# Designing a helical minibinder against D,D-heptose 1,7-bisphosphate phosphatase

A proline sits beside a tryptophan in the last helix of bacterial D,D-heptose 1,7-bisphosphate phosphatase, in a nonpolar patch bordered by charged side chains. The starting design, a 68-residue minibinder, laid two helices across this patch.

Target sequence: MSKAVFLDRDGTLNAAVIRDERPYPPATPGELELIDGVADACAELTGAGFKLVCITNQPDIARGTQERATVDAINARLLELLALDEIVVCPHDDADDCPCRKPRPGMILDSAERLGIDLARSVTVGDRWRDVDAGHGAGTRTVFIDRGYAEQQPAAQPDLTVSDLKESIPWILASTL

Starting binder sequence: MTPAQDYARRVSYLLDFMEEVRAKYRNAMANSSDREERRRIRRIFLRVMRYASRELRLNQRLLREALQ

Predicted starting complex, target first:
């Protein structure tokens, strides 16, 4: 079975749009900007034998505030820029009571089944409390990118807290010793 | 946090982390006699240390520049 890094999209791989101390997705593929050092960080993880799976809540689809086609176009752009093995989208809002919307672990669990991933050897990285709690609930180790958003803290204690993805790379790589 | 404070934090973290990795490496090598497993452990160690060393040097330089 393979090891993986599960990665949030907005605020982890690409820059989020910050309004009122809260993150929002880019509005178009043209607004997609990788965070500094992300491409190199992903290449290091791939070179170390990790599968890379992006897991993203996109409730704007359910809310009608962003089209599914736009989300797909942003994700296609991201796949052009990064050698990700998979991007998994939850298009639901809380009211849909789905198993996939983080902090529920459904996207992680389903990806692990499809790709033959050993979750105990895997890491979840994200900039939101939902990411940490989804990863913890799935049985991965967790990395929290603390950007100081005006939101609740993770309920589960993250295994590492950093300021960006690239800061986590030595720790993730060393986990294979 | 100022840029200088962030660079200093990253330098301090990397120095402590690299010492922890050296200790983990020594223990893993002491507990392994299989040739392929020892090569795997060494390859991982060198990859970790190369990445961490590059980040350490970058942040040390940025810290010095920020304090000028």
């Amino acid at each position: 079975m393979s090891k993986a890094v599960f990665l949030d999209r907005d605020g982890t791989l690409n820059a989020a749009v910050i309004r009122d101390e809260r993150p929002y997705p880019p509005a178009t593929p043209g607004e997609l900007e990788l965070i500094d050092g992300v491409a190199d960080a992903c290449a290091e993880l791939t070179g170390a034998g990790f599968k890379l799976v992006c897991i993203t809540n996109q409730p704007d689809i359910a809310r009608g505030t962003q089209e599914r086609a736009t989300v797909d176009a942003i994700n296609a752009r991201l796949l052009e820029l990064l050698a990700l093995d998979e991007i998994v989208v939850c298009p639901h809002d809380d009211a849909d009571d789905c198993p996939c919307r983080k902090p529920r672990p459904g996207m992680i669990l389903d990806s692990a089944e499809r790709l033959g991933i050993d979750l105990a050897r895997s890491v979840t990285v994200g900039d939101r409390w939902r990411d940490v709690d989804a990863g913890h609930g799935a049985g991965t180790r967790t990395v929290f990118i603390d950007r100081g958003y005006a939101e609740q803290q993770p309920a589960a204690q993250p295994d590492l807290t950093v300021s960006d993805l690239k800061e986590s790379i030595p720790w993730i790589l060393a986990s294979t010793l | 946090m100022t840029p200088a404070q962030d660079y200093a934090r990253r330098v301090s973290y990397l120095l402590d982390f690299m010492e922890e990795v050296r200790a983990k490496y020594r223990n893993a090598m002491a507990n392994s006699s299989d040739r392929e497993e020892r090569r795997r452990i060494r390859r991982i160690f060198l990859r970790v240390m190369r990445y961490a060393s590059r980040e350490l040097r970058l942040n040390q330089r940025l810290l010095r520049e920020a304090l000028q």

All structures and outcomes described here were computed, and none was checked by experiment. Each variant made one substitution in the incumbent, the best design up to that point, and was judged against it.

## The arginines around the patch

R47N replaced an arginine on the binder's second helix. It had formed a salt bridge with target Glu44, donated a hydrogen bond to the backbone of target Gly47, and rested against target Gly47, Ala48 and Leu173. Predicted binding was improved, and the variant became the incumbent. Asn47 only grazed target Glu44, Ala48 and Leu173, and binder Tyr51 lost a hydrogen bond to the backbone of target Lys166. The contacts did not explain the gain, although a long, flexible side chain may have cost more to accommodate here than it returned.

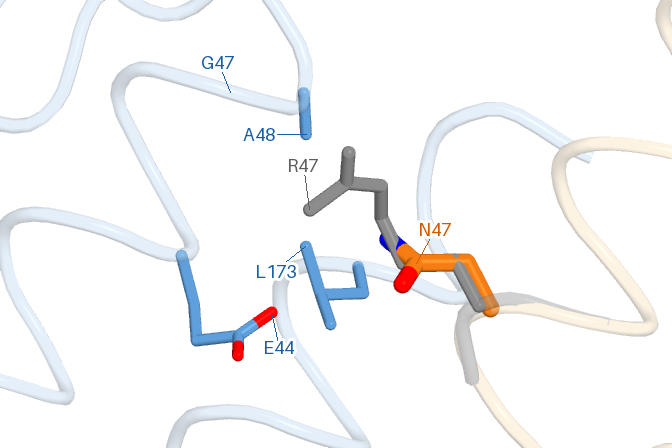
R47N, with the old side chain in gray, the new one in orange, and target Glu44, Gly47, Ala48 and Leu173 in blue. Only one of the repeated predictions is pictured each time, with dashes for its possible hydrogen bonds; only those that persist from model to model count as bonds in the text.

On the first helix, R9L exchanged an arginine that hydrogen-bonded to target Ser163 and paired with target Glu167. The calculation strongly disfavored it. No reliable bound arrangement emerged, so the leucine's contacts could not be read. Leucine has neither a charge nor a side-chain donor, and the loss of both polar links probably unseated this end of the binder.

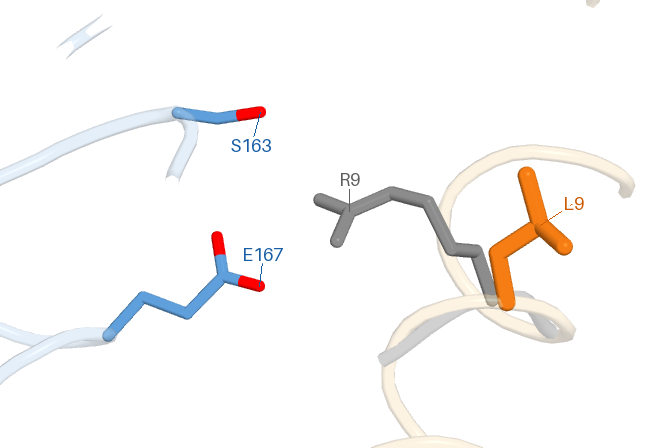
R9L superimposed on the earlier design's pose, beside target Ser163 and Glu167.

Next door, R10K altered the binder arginine that formed a salt bridge with target Asp164. The variant was a far poorer predicted binder. Lys10 made only glancing contact with target Ser163 and Glu167, and binder Arg9 lost its hydrogen bond to Ser163. Positive charge alone was apparently insufficient. Arginine's longer reach and flat, multi-donor head may have been needed to organize this polar cluster.

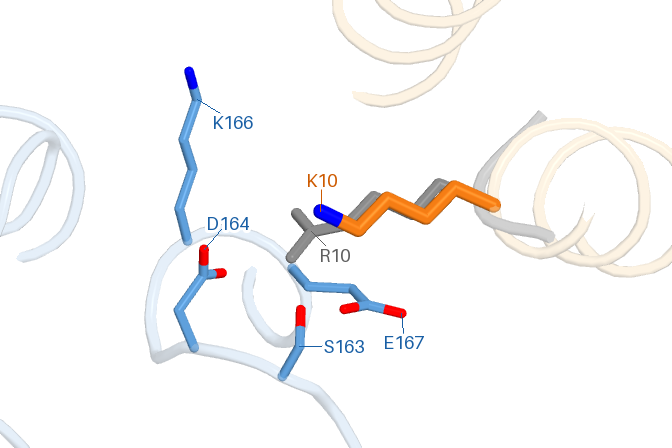
R10K near target Ser163, Asp164, Lys166 and Glu167.

## Along the target's last helix

L14I swapped a first-helix leucine, in light contact with target Pro170, for its isomer. Predicted binding was much weaker, and the binder could not be placed on the target with confidence. Isoleucine branches next to the backbone and suits a helix less well, so it may have disturbed the binder's own packing. The sparse target contact of Leu14 gave no warning of this sensitivity.

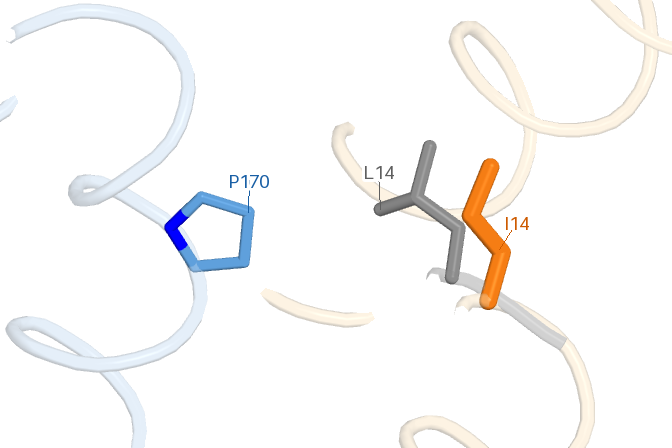
L14I and target Pro170.

E55Q neutralized a second-helix glutamate that just reached target Lys166. A large predicted loss followed, even though Gln55 formed a hydrogen bond to that lysine's backbone. The negative charge may have offered a longer-range attraction to the lysine, or balanced the binder's many arginines. The direct contacts did not account for the result.

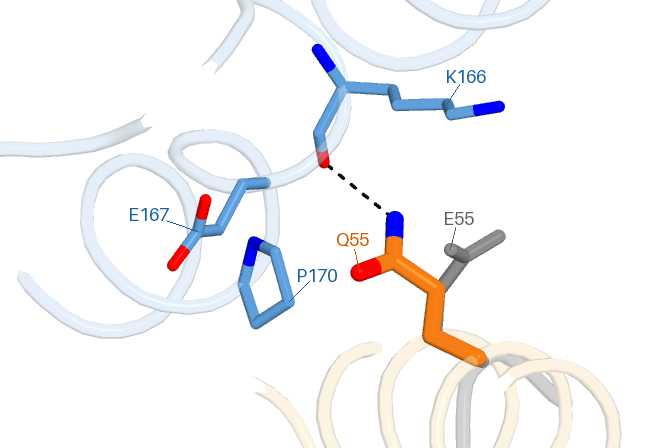
E55Q alongside target Lys166, Glu167 and Pro170.

V48I added one carbon to a second-helix valine that lay against target Leu173 and Ala174. Predicted binding was sharply reduced. Ile48 retained both neighbors and also reached target Leu177, so wider contact did not mean a better fit. Space was probably tight here, with extra bulk holding the binder's helix away from the target's.

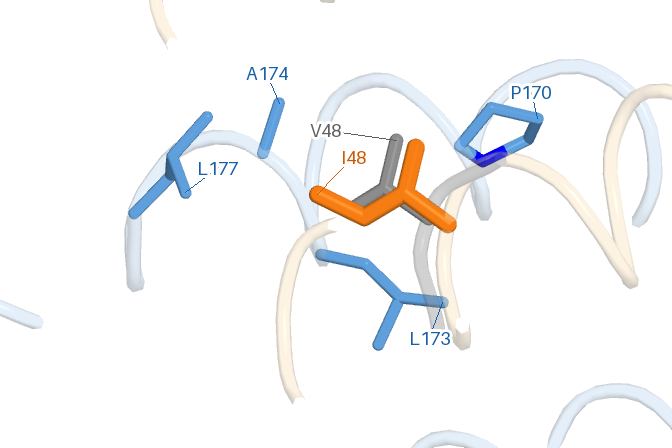
V48I among target Pro170, Leu173, Ala174 and Leu177.

One turn earlier on that helix, I44Y put an aromatic ring in place of an isoleucine nestled against Thr176 and Leu177 in the target's terminal loop. This variant was heavily disfavored by the calculation. It yielded no trustworthy pose, leaving the cause uncertain. A long, rigid ring with a polar tip may not have fitted where a compact aliphatic group had sat.

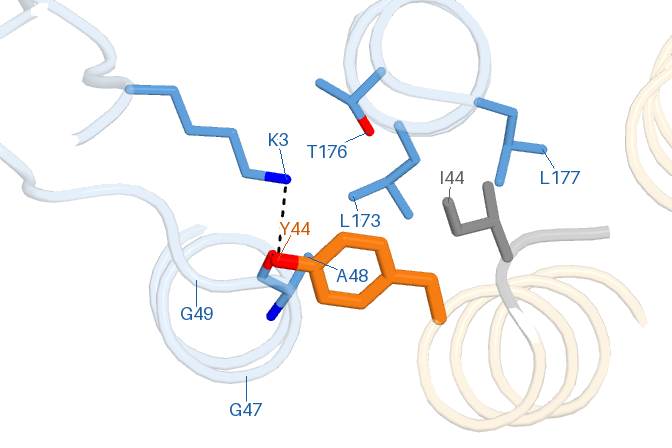
I44Y with surrounding target residues, including Gly47, Ala48, Leu173, Thr176 and Leu177.

F17L trimmed a first-helix phenylalanine that covered target Pro170, Trp171 and Ala174. The result was a better predicted binder, and the substitution joined R47N in the incumbent. Leu17 stayed against Pro170 and Trp171 but gave up Ala174. Elsewhere, binder Tyr13 came to lie on target Glu167 and hydrogen-bonded to its backbone, while binder Val48 reached Pro170. These changes suggested that the smaller hydrophobic side chain let both helices settle more snugly around the proline.

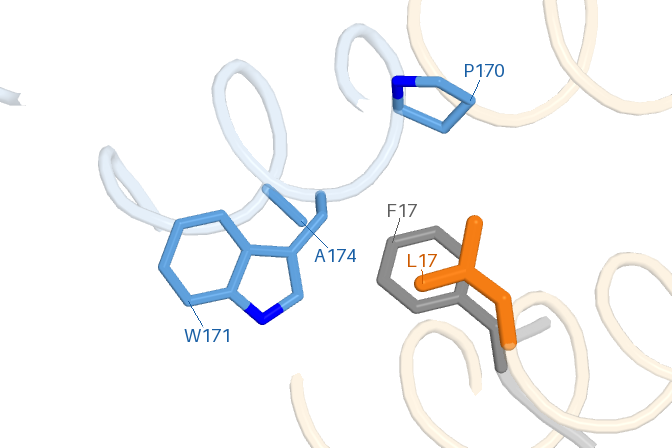
F17L facing target Pro170, Trp171 and Ala174.

## The rim and center of the patch

L58K introduced a charge toward the far end of the second helix, where leucine had made no lasting contact with the target. Predicted binding was essentially unchanged, and the incumbent kept its leucine. Lys58 formed a salt bridge with target Asp36 but also approached the positively charged target Lys166, and binder Arg10 gained a hydrogen bond to target Ser163. Attraction and repulsion may have cancelled, and a salt bridge exposed to water is often worth little.

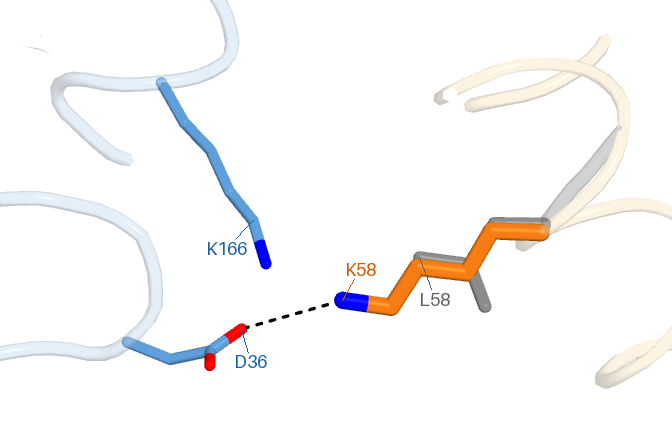
L58K with target Asp36 and Lys166.

V48A shortened the binder's central valine, which by then touched target Pro170, Leu173 and Ala174. The calculation favored the variant, and it was carried forward as the incumbent. Ala48 retained only Pro170. Binder Ile41 now met target Leu177, and binder Arg54 gained a salt bridge with target Glu44. In exchange, binder Ile44 left target Thr176, and an on-and-off hydrogen bond from binder Tyr51 to the backbone of target Lys166 was absent again.

Alanine thus beat valine, which had earlier beaten isoleucine. That order suggested that a small side chain let the second helix seat better, though alanine's strong preference for helices could also have contributed.

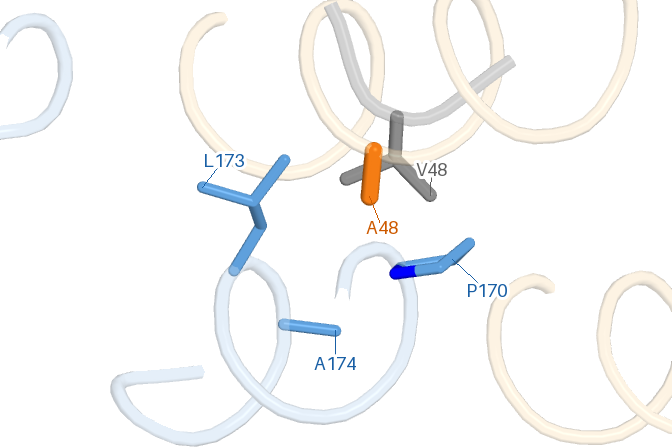
V48A opposite target Pro170, Leu173 and Ala174.

## The length of the first helix

E20V placed a nonpolar side chain where a binder glutamate had brushed target Trp171. There was no clear predicted gain or loss, and the substitution was not retained. Val20 found no stable partner on the target, and the salt bridge between binder Arg54 and target Glu44 disappeared. Position 20 seemed too peripheral for either side chain to make much use of the tryptophan.

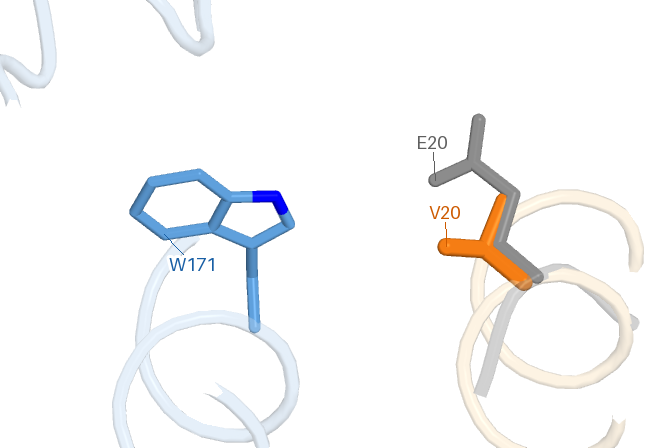
E20V near target Trp171.

R9Q tried a neutral, polar residue in place of the binder arginine that engaged target Ser163 and Glu167. Predicted binding fell steeply. Gln9 held no consistent contact with the target, and binder Arg54 lost its bridge to target Glu44. Binder Arg10 no longer sat near the like charge of target Lys166, but any relief did not compensate. Since leucine and glutamine both fared badly, the position probably depended on arginine's combination of length, charge and hydrogen bonding.

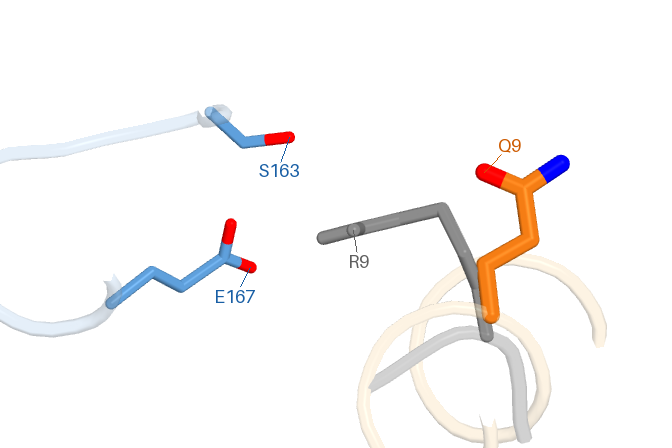
R9Q beside target Ser163 and Glu167.

Y13W enlarged a binder tyrosine that leaned on target Val162 and Glu167 and hydrogen-bonded to the latter's backbone. Predicted binding was weaker. Trp13 preserved those interactions and added target Leu160, but binder Arg9, one turn away, lost its hydrogen bond to target Ser163. The larger ring may have gained its extra surface by displacing the neighboring polar contact.

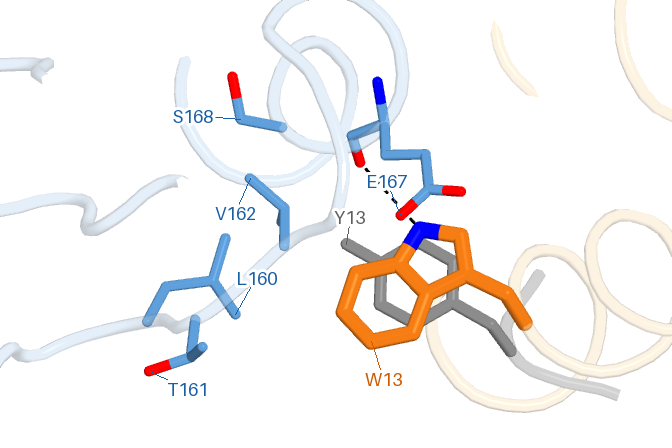
Y13W with target Leu160, Thr161, Val162, Glu167 and Ser168.

P3A changed a proline near the binder's amino terminus that had no persistent contact with the target. The calculation rated the two designs about equally, so the incumbent stood. Ala3 also stayed clear of the target, which was the likely reason. The distant bridge from binder Arg54 to target Glu44 dropped out, as it had with E20V, suggesting that this pairing mattered little by itself.

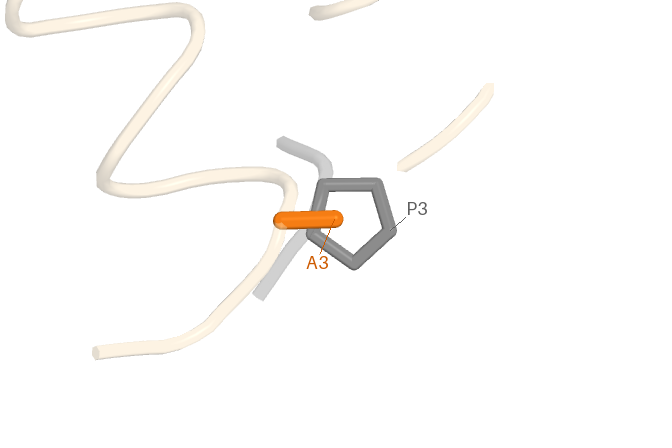
P3A, with no target residue close enough to be drawn.

## The inner and outer faces of the second helix

Y51L removed a binder aromatic ring that spanned target Glu44, Ile169 and Pro170. The variant was a poorer predicted binder. Leu51 kept only Glu44, and binder Arg54 lost its salt bridges to target Asp40 and Glu44. Other contacts shifted as well: binder Lys24 met target Ala174, binder Glu55 lay against target Lys166 and paired with its charge, and binder Arg10 was no longer close to that lysine. None of this made up the loss. Leucine was probably too short to link the acidic edge to the nonpolar center as tyrosine had.

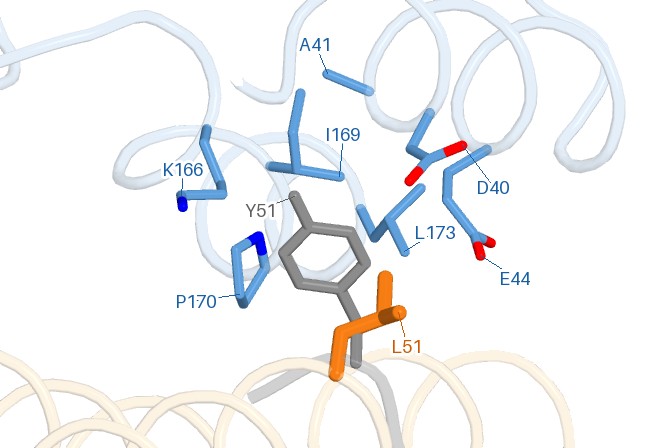
Y51L among target residues including Asp40, Glu44, Lys166, Ile169 and Pro170.

S53R put a long, charged side chain in place of a binder serine with no regular partner on the target. Predicted binding stayed about level, and the serine was kept. Arg53 did not engage the target either, presumably because it pointed away from the acidic residues available to its neighbor, binder Arg54.

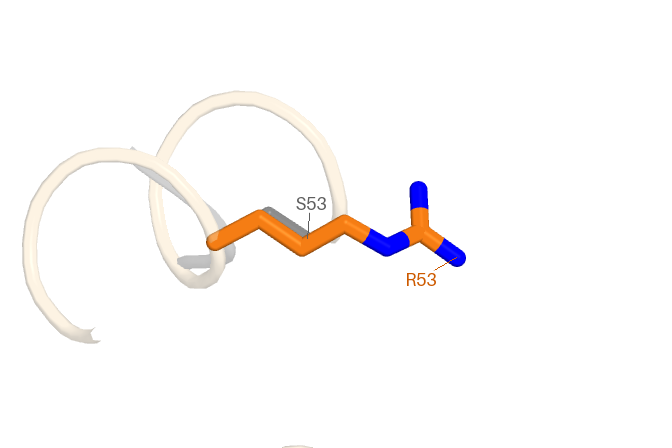
S53R, with no target residue within drawing distance.

## The whole interface

The best design overall carried R47N, F17L and V48A. It was a far better predicted binder than the starting design, and its interface was modelled with confidence.

Final binder sequence: MTPAQDYARRVSYLLDLMEEVRAKYRNAMANSSDREERRRIRRIFLNAMRYASRELRLNQRLLREALQ

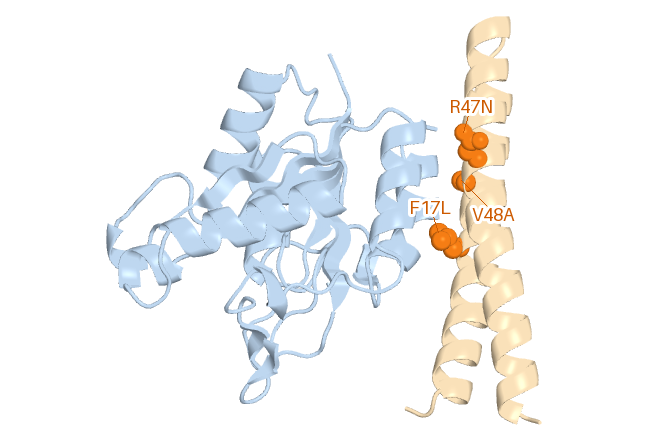
The final complex, with the target in pale blue, the binder in pale orange, and the side chains changed by R47N, F17L and V48A as orange spheres.

At the center of the site, the predictions favored a close, uncrowded fit around target Pro170. Binder Leu17, Ala48, Tyr51 and Ala52 surrounded it, with a medium aliphatic side chain preferred at 17, a very small one at 48, and tyrosine's reach at 51. Aliphatic residues continued the contact toward the target's terminus, with binder Val21 on target Ala174 and binder Ile41 and Ile44 on target Leu177. Binder positions 21, 41 and 52 were never varied, so their roles rested on the modelled contacts alone.

At one polar edge, the predictions favored arginine at binder positions 9 and 10, facing target Ser163, Asp164 and Glu167, with tyrosine at 13 alongside. At the other, binder Arg50 and Arg54 paired with the acidic patch of target Asp40 and Glu44, while asparagine was preferred to arginine at binder position 47. Binder Leu14 and Glu55 were worth preserving despite their faint contacts.

The calculation disfavored added bulk at binder positions 13, 44 and 48, a smaller side chain at 51, branching near the backbone at 14, loss of charge at 9 or 55, and even lysine at 10. Peripheral substitutions at 3, 20, 53 and 58 made little difference. Every predicted gain came from making an interface side chain smaller while leaving binder Arg9, Arg10, Tyr13 and Tyr51 in place.